Editing a minibinder against a bacterial RNA methyltransferase

The target was an RNA methyltransferase from Alphaproteobacteria, or possibly one domain of it. Its site was a largely hydrophobic surface of helices and neighboring loops. No binding was measured; every structure and outcome here is a prediction.

Target sequence: MRGYFGIGVERISKIMNIGSLFRSAHAFGASFIFTIGANYTFREGQKSDTSHALEHIPFYSFPDASSFSLPKGCNLVAVELLDGALDLPNFYHPQQAAYILGPERGQLSKELLDRCDYNIKIPTKFCINLGIAGSIVMYDRLQSHNKLARHQDRSLKKQGNTLLSKTKQGLPDNKDVLRNNPTID

Starting binder, 94 residues: SKEKKKELKEVIKQGKKDLKVAIKEFKKLMGDDKDLKKLLKLLKKVLKNVTEKTLEKALMQLIKVAGVDNKKLQDIILKMHAIIIRIYMKMIQQ

Structure prediction before any mutation:
Amino acid sequence: MRGYFGIGVERISKIMNIGSLFRSAHAFGASFIFTIGANYTFREGQKSDTSHALEHIPFYSFPDASSFSLPKGCNLVAVELLDGALDLPNFYHPQQAAYILGPERGQLSKELLDRCDYNIKIPTKFCINLGIAGSIVMYDRLQSHNKLARHQDRSLKKQGNTLLSKTKQGLPDNKDVLRNNPTID
Amino acid sequence: SKEKKKELKEVIKQGKKDLKVAIKEFKKLMGDDKDLKKLLKLLKKVLKNVTEKTLEKALMQLIKVAGVDNKKLQDIILKMHAIIIRIYMKMIQQ
Repeated sequence: MRGYFGIGVERISKIMNIGSLFRSAHAFGASFIFTIGANYTFREGQKSDTSHALEHIPFYSFPDASSFSLPKGCNLVAVELLDGALDLPNFYHPQQAAYILGPERGQLSKELLDRCDYNIKIPTKFCINLGIAGSIVMYDRLQSHNKLARHQDRSLKKQGNTLLSKTKQGLPDNKDVLRNNPTID
Repeated sequence: SKEKKKELKEVIKQGKKDLKVAIKEFKKLMGDDKDLKKLLKLLKKVLKNVTEKTLEKALMQLIKVAGVDNKKLQDIILKMHAIIIRIYMKMIQQ
């Protein structure tokens, strides 16, 4: 089925980083972009910014993590260099996902991290540029969908109905679905 | 490790081959746009010397130009983006 994704940043402090990230989001086919707890009025920065991305996809601004909400069925995926986070190359991207990146200096808030369905990391020794991190995640999502499509015949033959759905029966309301890099037997 | 260094060398070699092919197509489509000319210059620097710094500079420029309106040009920019990301990811995992 038709998946979608959004990408956003918590506590952005530099308008230029938003523009670069959002141009990448548009190019990679994101359905929406968002901010949480921005330090300034994004609309004022947007008026001085000539970015075309905001003409093509919706933008949502949330004052803080407690006001943040997602469409029903959309998984929140933290991108943070944390111990215990799944390595991005091994991550099975949800069909409906919102990727959230932290500020360039500091981490995602604990409140927001506690609400994330998955935590993934780009396996690096140190933090990388916000726009580069975002583009790597979105590229990996795009490549994962292409790999899945190419291997669909093999997966369907091996899968049967029980393999793929062992923890998620059919299309029901699954609350215990494995969301990070599940081993599909 | 010696095995990781060998893998990195192979990824760089294949990535440079793929990038050379993609640059040929890009040059046909890029026109006289100042930002796209800068991208070409940075991609050529990657071909000359593959380092974290040359890759990051190319990635930043790829991000800057990602919103072009021409579909064929956008597709080749995304392809070059992918090539650079593949090399970069392998390098930073060393």

The binder met the site with two helices. Helix 3 lay against the target's S20, R23, N129 and I132, while helix 4 ran across its F28, I136 and Y139. A script chose the edits, applying them to the binder in the best design so far.

The first design combined I63Y and A66K in helix 3 and was predicted to bind far more weakly. I63 had nestled among the target's S20, G131, I132 and S135, while A66 only grazed R23, S24 and A27. The variant could not be placed reliably. Tyrosine may have been too bulky, or lysine repelled by the target's R23, but the pair could not be separated.

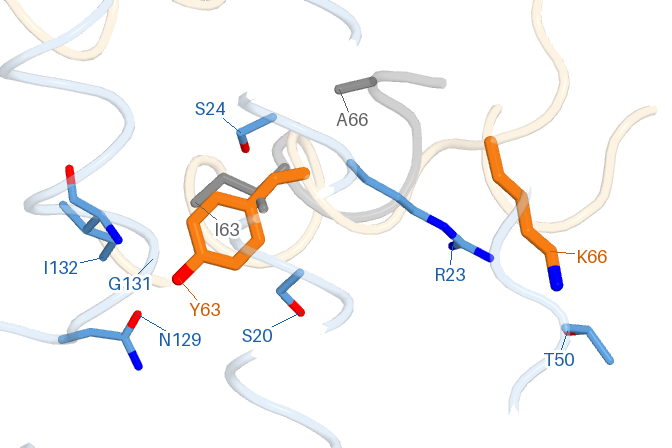
I63Y and A66K laid onto the earlier pose near target S20, R23 and I132, with old side chains gray, new ones orange and target residues blue. Throughout, dashed lines are the polar contacts of just the one model drawn; the description keeps to bonds found in a majority of the models.

A66S left predicted binding about where it was, and alanine stayed. Serine brushed the target's R23, S24 and A27 just as lightly, so its hydroxyl apparently found nothing useful to do. Elsewhere, the binder's L78 lost contact with target A27.

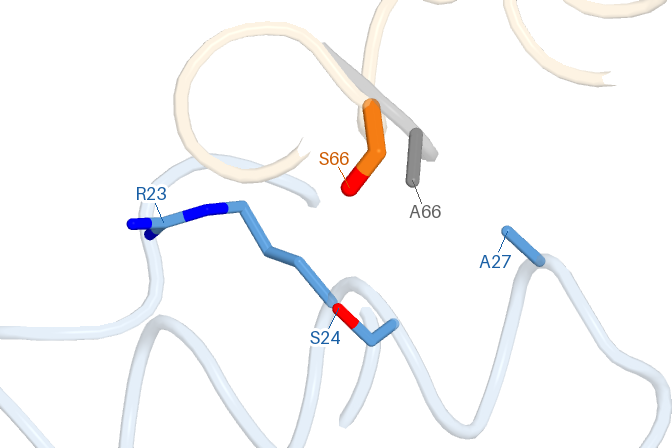
A66S beside target R23, S24 and A27.

I85V, in helix 4, was computed to be unfavorable and was dropped. Isoleucine had rested against the target's I136 and Y139. Valine, one carbon smaller, may have underfilled that space, though the model gave no dependable pose to check.

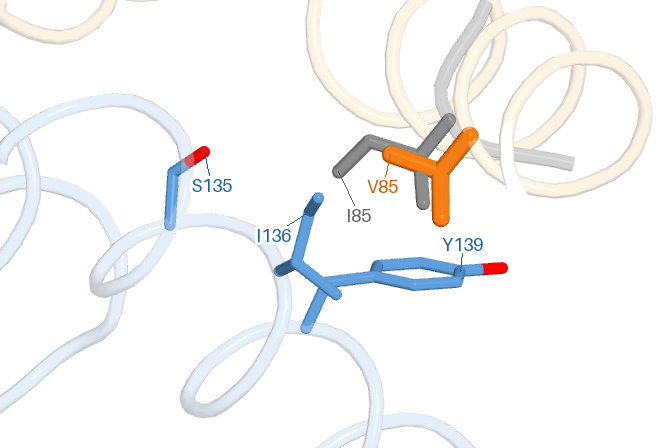
I85V with target S135, I136 and Y139.

With A66I and I85L together, the design was less likely to bind, by the model. One edit enlarged a side chain near the target's R23, and the other reshaped the one against its I136 and Y139. The binder's placement became uncertain, neither edit could be blamed alone, and the starting design remained the best so far.

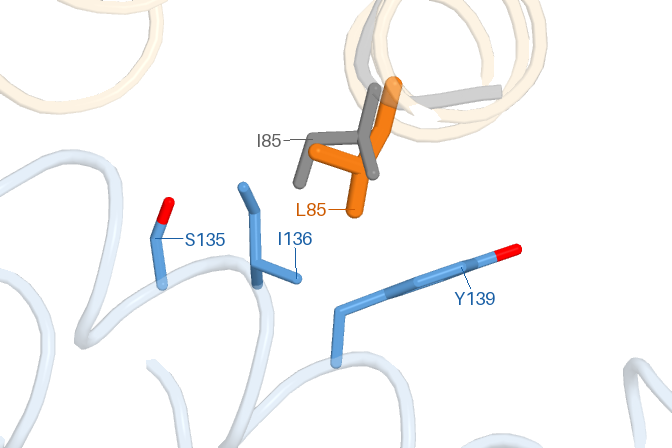
I85L with target S135, I136 and Y139.

M89Y was predicted to stabilize the complex and was carried forward. Methionine, late in helix 4, had touched the target's I122 and I136. Tyrosine kept I136 but traded I122 for the target's L88 and P89. Aromatic rings sit well against proline and leucine, which plausibly explained the gain.

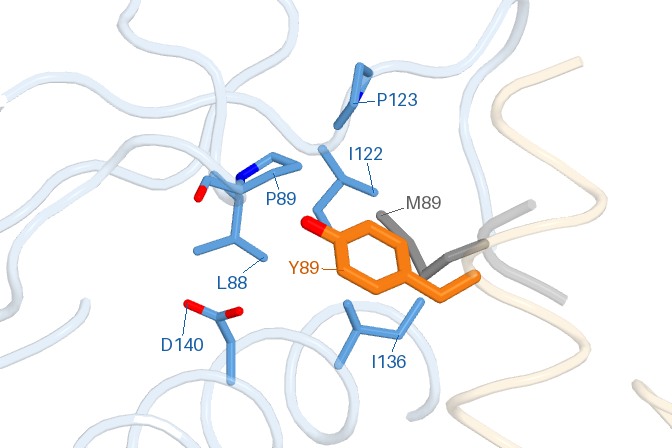
M89Y among target L88, P89, I122 and I136.

L78F made no real difference to predicted binding and was not kept. Leucine touched the target's F28, and phenylalanine reached A27 and L142 as well. Covering more hydrophobic surface at this end of helix 4 apparently brought no net benefit.

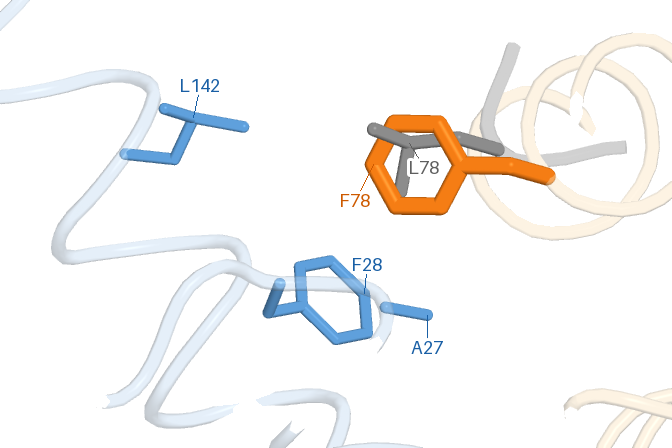
L78F against target A27, F28 and L142.

A66V was computed to be neutral, so alanine stayed again. In the best design so far, A66 lay against the target's R23, and valine simply did the same. There seemed to be room for its extra methyl groups, but they found no new partner.

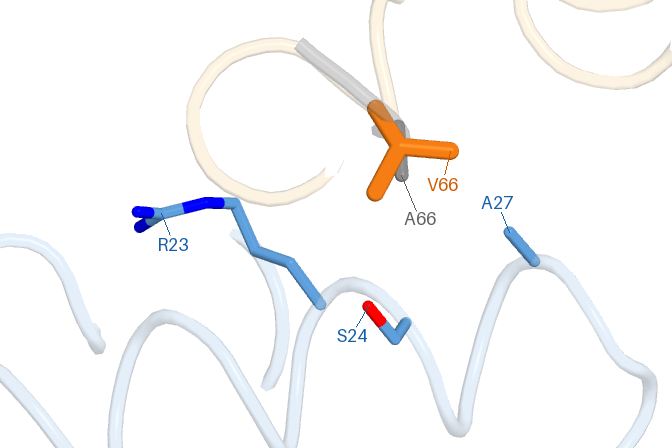
A66V facing target R23, S24 and A27.

For I85M, the model predicted a large destabilization of the complex, and the edit was discarded. Isoleucine had been seated among the target's S135, I136 and Y139; with methionine, no trustworthy pose emerged. A flexible, unbranched chain may have filled this spot poorly, suggesting that being hydrophobic was not enough.

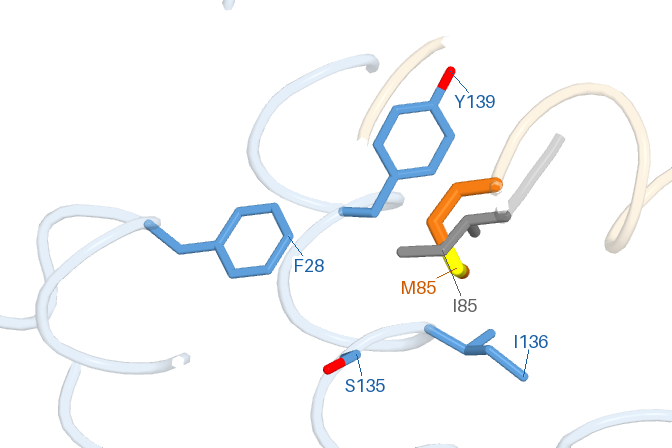
I85M near target F28, S135, I136 and Y139.

The E56A design was predicted to bind more weakly and was set aside. The helix 3 glutamate had leaned on the target's I132, presumably through its aliphatic stem. Alanine might have lost that contact, or a useful charge, but the variant's pose was too uncertain to tell.

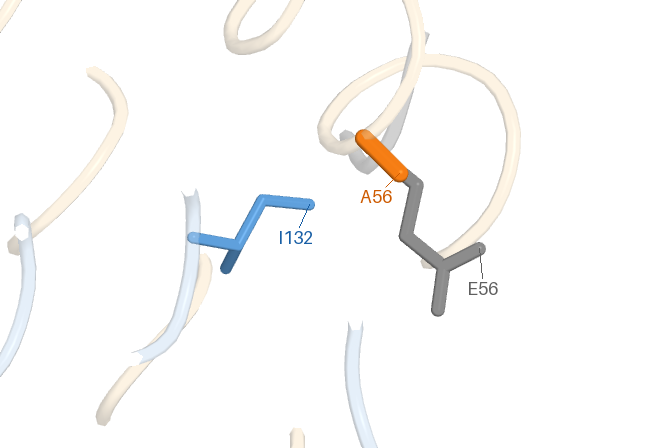
E56A next to target I132.

K64Q left the design about as likely to bind, by the model, and lysine was retained. Both residues made a backbone hydrogen bond with the target's R23. An interaction through the main chain can survive a change of side chain, which probably accounted for the tolerance.

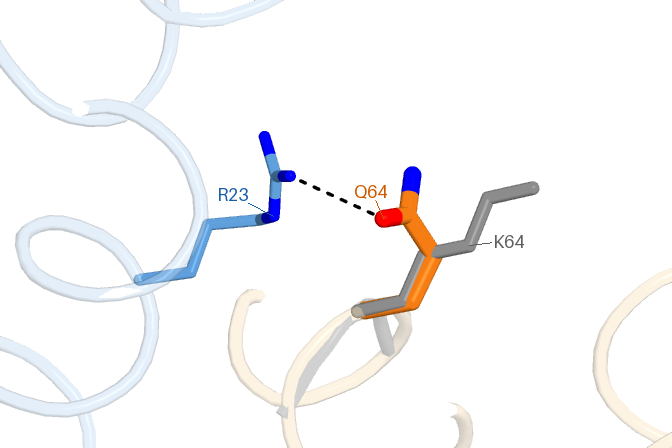
K64Q alongside target R23.

R86F was computed to be unfavorable and went no further. The helix 4 arginine had hydrogen-bonded to the target's Y139, which a phenylalanine side chain cannot do. That loss may have mattered, although there was no reliable model of the new interface.

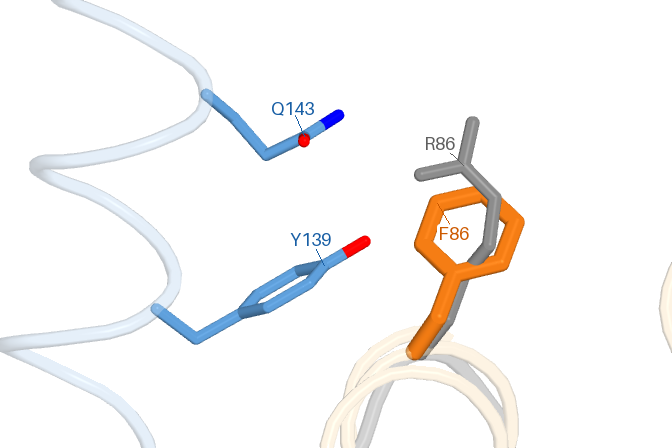
R86F near target Y139 and Q143.

With A82H, the binder was predicted to bind more tightly, and this became the best design so far. Alanine, in helix 4, had touched the target's Y139, whereas histidine reached F28. Setting its flat ring against that aromatic side chain probably gave a better fit than a methyl group could.

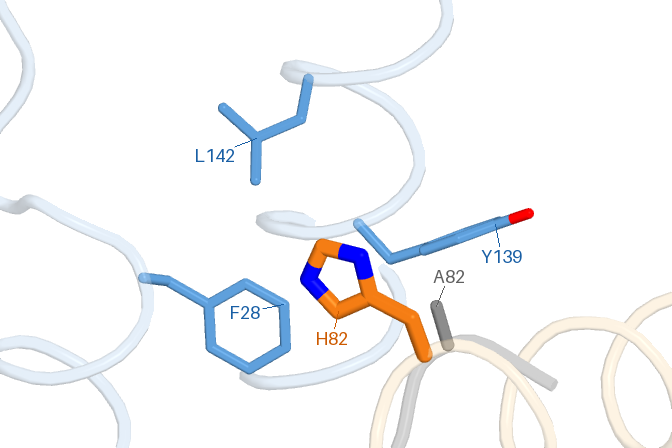
A82H among target F28, Y139 and L142.

A66W made binding far less likely, by the model, and was rejected. Alanine had been tucked against the target's R23, and the tryptophan variant had no clear placement. Since serine and valine had been tolerated, the large indole most likely exceeded the available room.

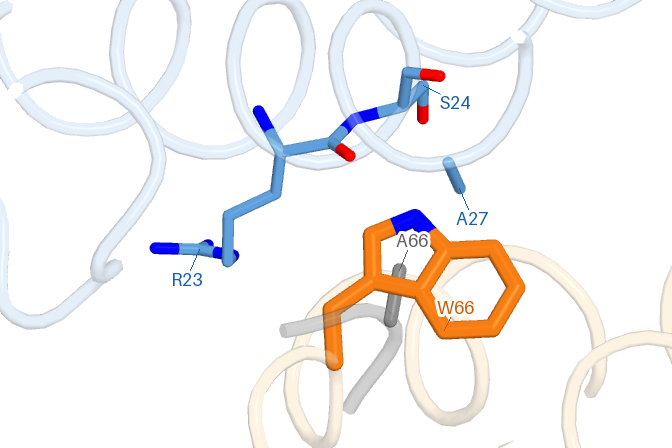
A66W by target R23, S24 and A27.

The pair M60N and H81M was predicted to destabilize the complex, and neither was adopted. M60 had covered the target's N129 and I132, which the shorter, polar asparagine only skimmed. H81 had rested on the target's F28 and hydrogen-bonded to S135, while methionine lost both interactions and just grazed S24 and S135. The binder's A66 also came away from target R23. Both helices loosened, so either edit could have been responsible.

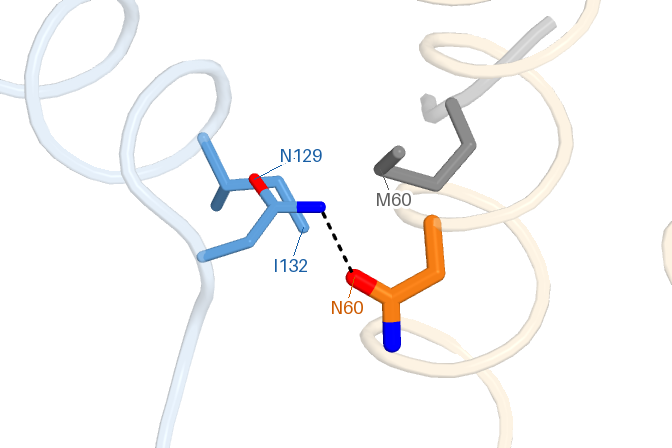
M60N beside target N129 and I132.

I85L, now on its own, was computed to be favorable and was kept. Leucine preserved isoleucine's contacts with the target's S135, I136 and Y139 and added F28. The gain came even though the binder's H81 lost its hydrogen bond to target S135, and its R86 no longer lay against target Y139. Moving the branch outward along the side chain seemed to improve the fit. The earlier setback with leucine could have reflected its partner A66I, or the absence of Y89 and H82 in that binder.

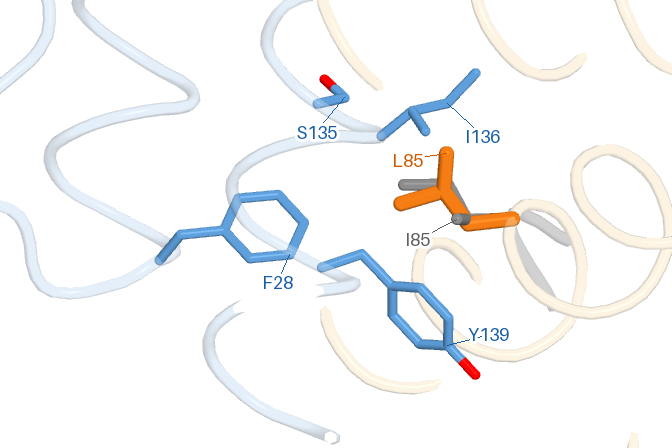
I85L among target F28, S135, I136 and Y139.

H81M alone gave a design predicted to bind more weakly, so histidine stayed. Both side chains lay against the target's F28, and the hydrogen bond to S135 was already gone. The contacts did not explain the loss.

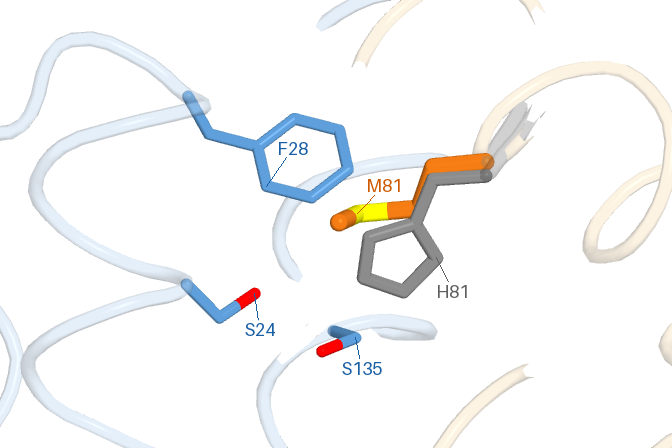
H81M near target S24, F28 and S135.

Combining A66V with H81M was predicted to stabilize the complex, and both edits were carried forward. Valine kept alanine's contact with the target's R23 and added A27, methionine stayed on F28, and the binder's I63 gained a backbone hydrogen bond to target R23. Methionine alone had just been unfavorable in the same setting, so valine made the difference between those two designs, perhaps by seating helix 3 more snugly. Yet valine had been neutral in an earlier binder, and whether it needed methionine here was not tested.

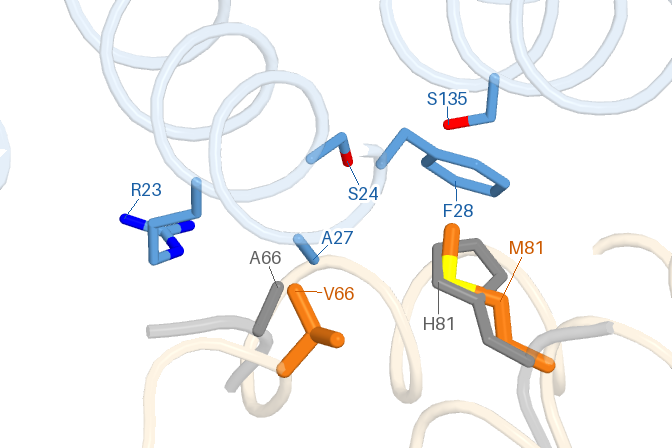
A66V and H81M with target R23, A27, F28 and S135.

Y88F had no appreciable effect on predicted binding, and tyrosine was retained. The binder's Y88 touched the target's I132 and I136, while phenylalanine touched only I136. Both the hydroxyl and that contact with I132 appeared dispensable.

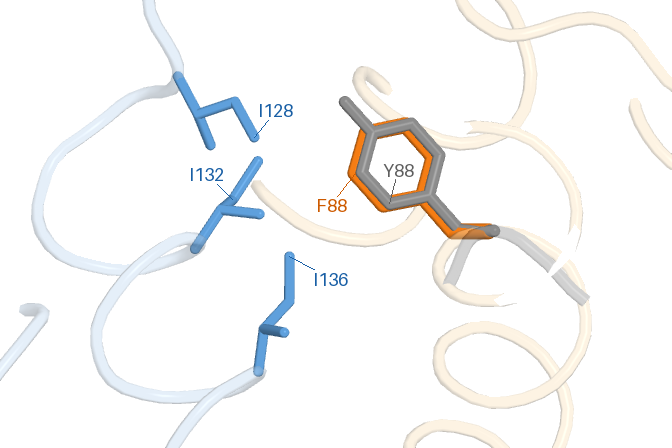
Y88F near target I128, I132 and I136.

The best design overall carried A66V, H81M, A82H, I85L and M89Y. It was predicted to bind far more tightly than the starting binder, with a confidently modelled interface.

Final sequence: SKEKKKELKEVIKQGKKDLKVAIKEFKKLMGDDKDLKKLLKLLKKVLKNVTEKTLEKALMQLIKVVGVDNKKLQDIILKMMHIILRIYYKMIQQ

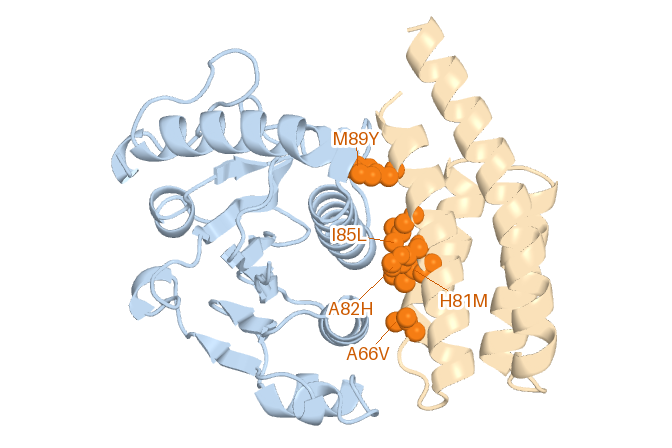
The final complex, with the target pale blue, the binder pale orange and the side chains that differ from the start as orange spheres.

On helix 4, the predictions favored close-fitting side chains over the target's F28, I136 and Y139. Binder position 85 was the most selective about shape: leucine suited the later binder, while valine and especially methionine did worse than isoleucine. Histidine was preferred to alanine at 82, where it finally touched the target's F28 and Y139. At 89 the model favored tyrosine, which lay on the target's L88, P89, I136 and Y139 and, in the final complex, hydrogen-bonded to D140. Either tyrosine or phenylalanine served at binder position 88, and extra bulk at 78 added nothing.

On helix 3, the favored design kept hydrophobic L59, M60 and I63 over the target's I132, with backbone hydrogen bonds from positions 63 and 64 to the target's R23. Position 64 accepted lysine or glutamine, and 66 called for something small, with valine reaching the target's R23 and A27.

The predictions argued against tryptophan at binder position 66, methionine at 81 without valine at 66, and the I63Y and A66K pair. They also disfavored E56A and R86F, although neither E56 nor R86 was among the final contacts. Because an edit's computed effect could change with the rest of the binder, these preferences are best tested in combination.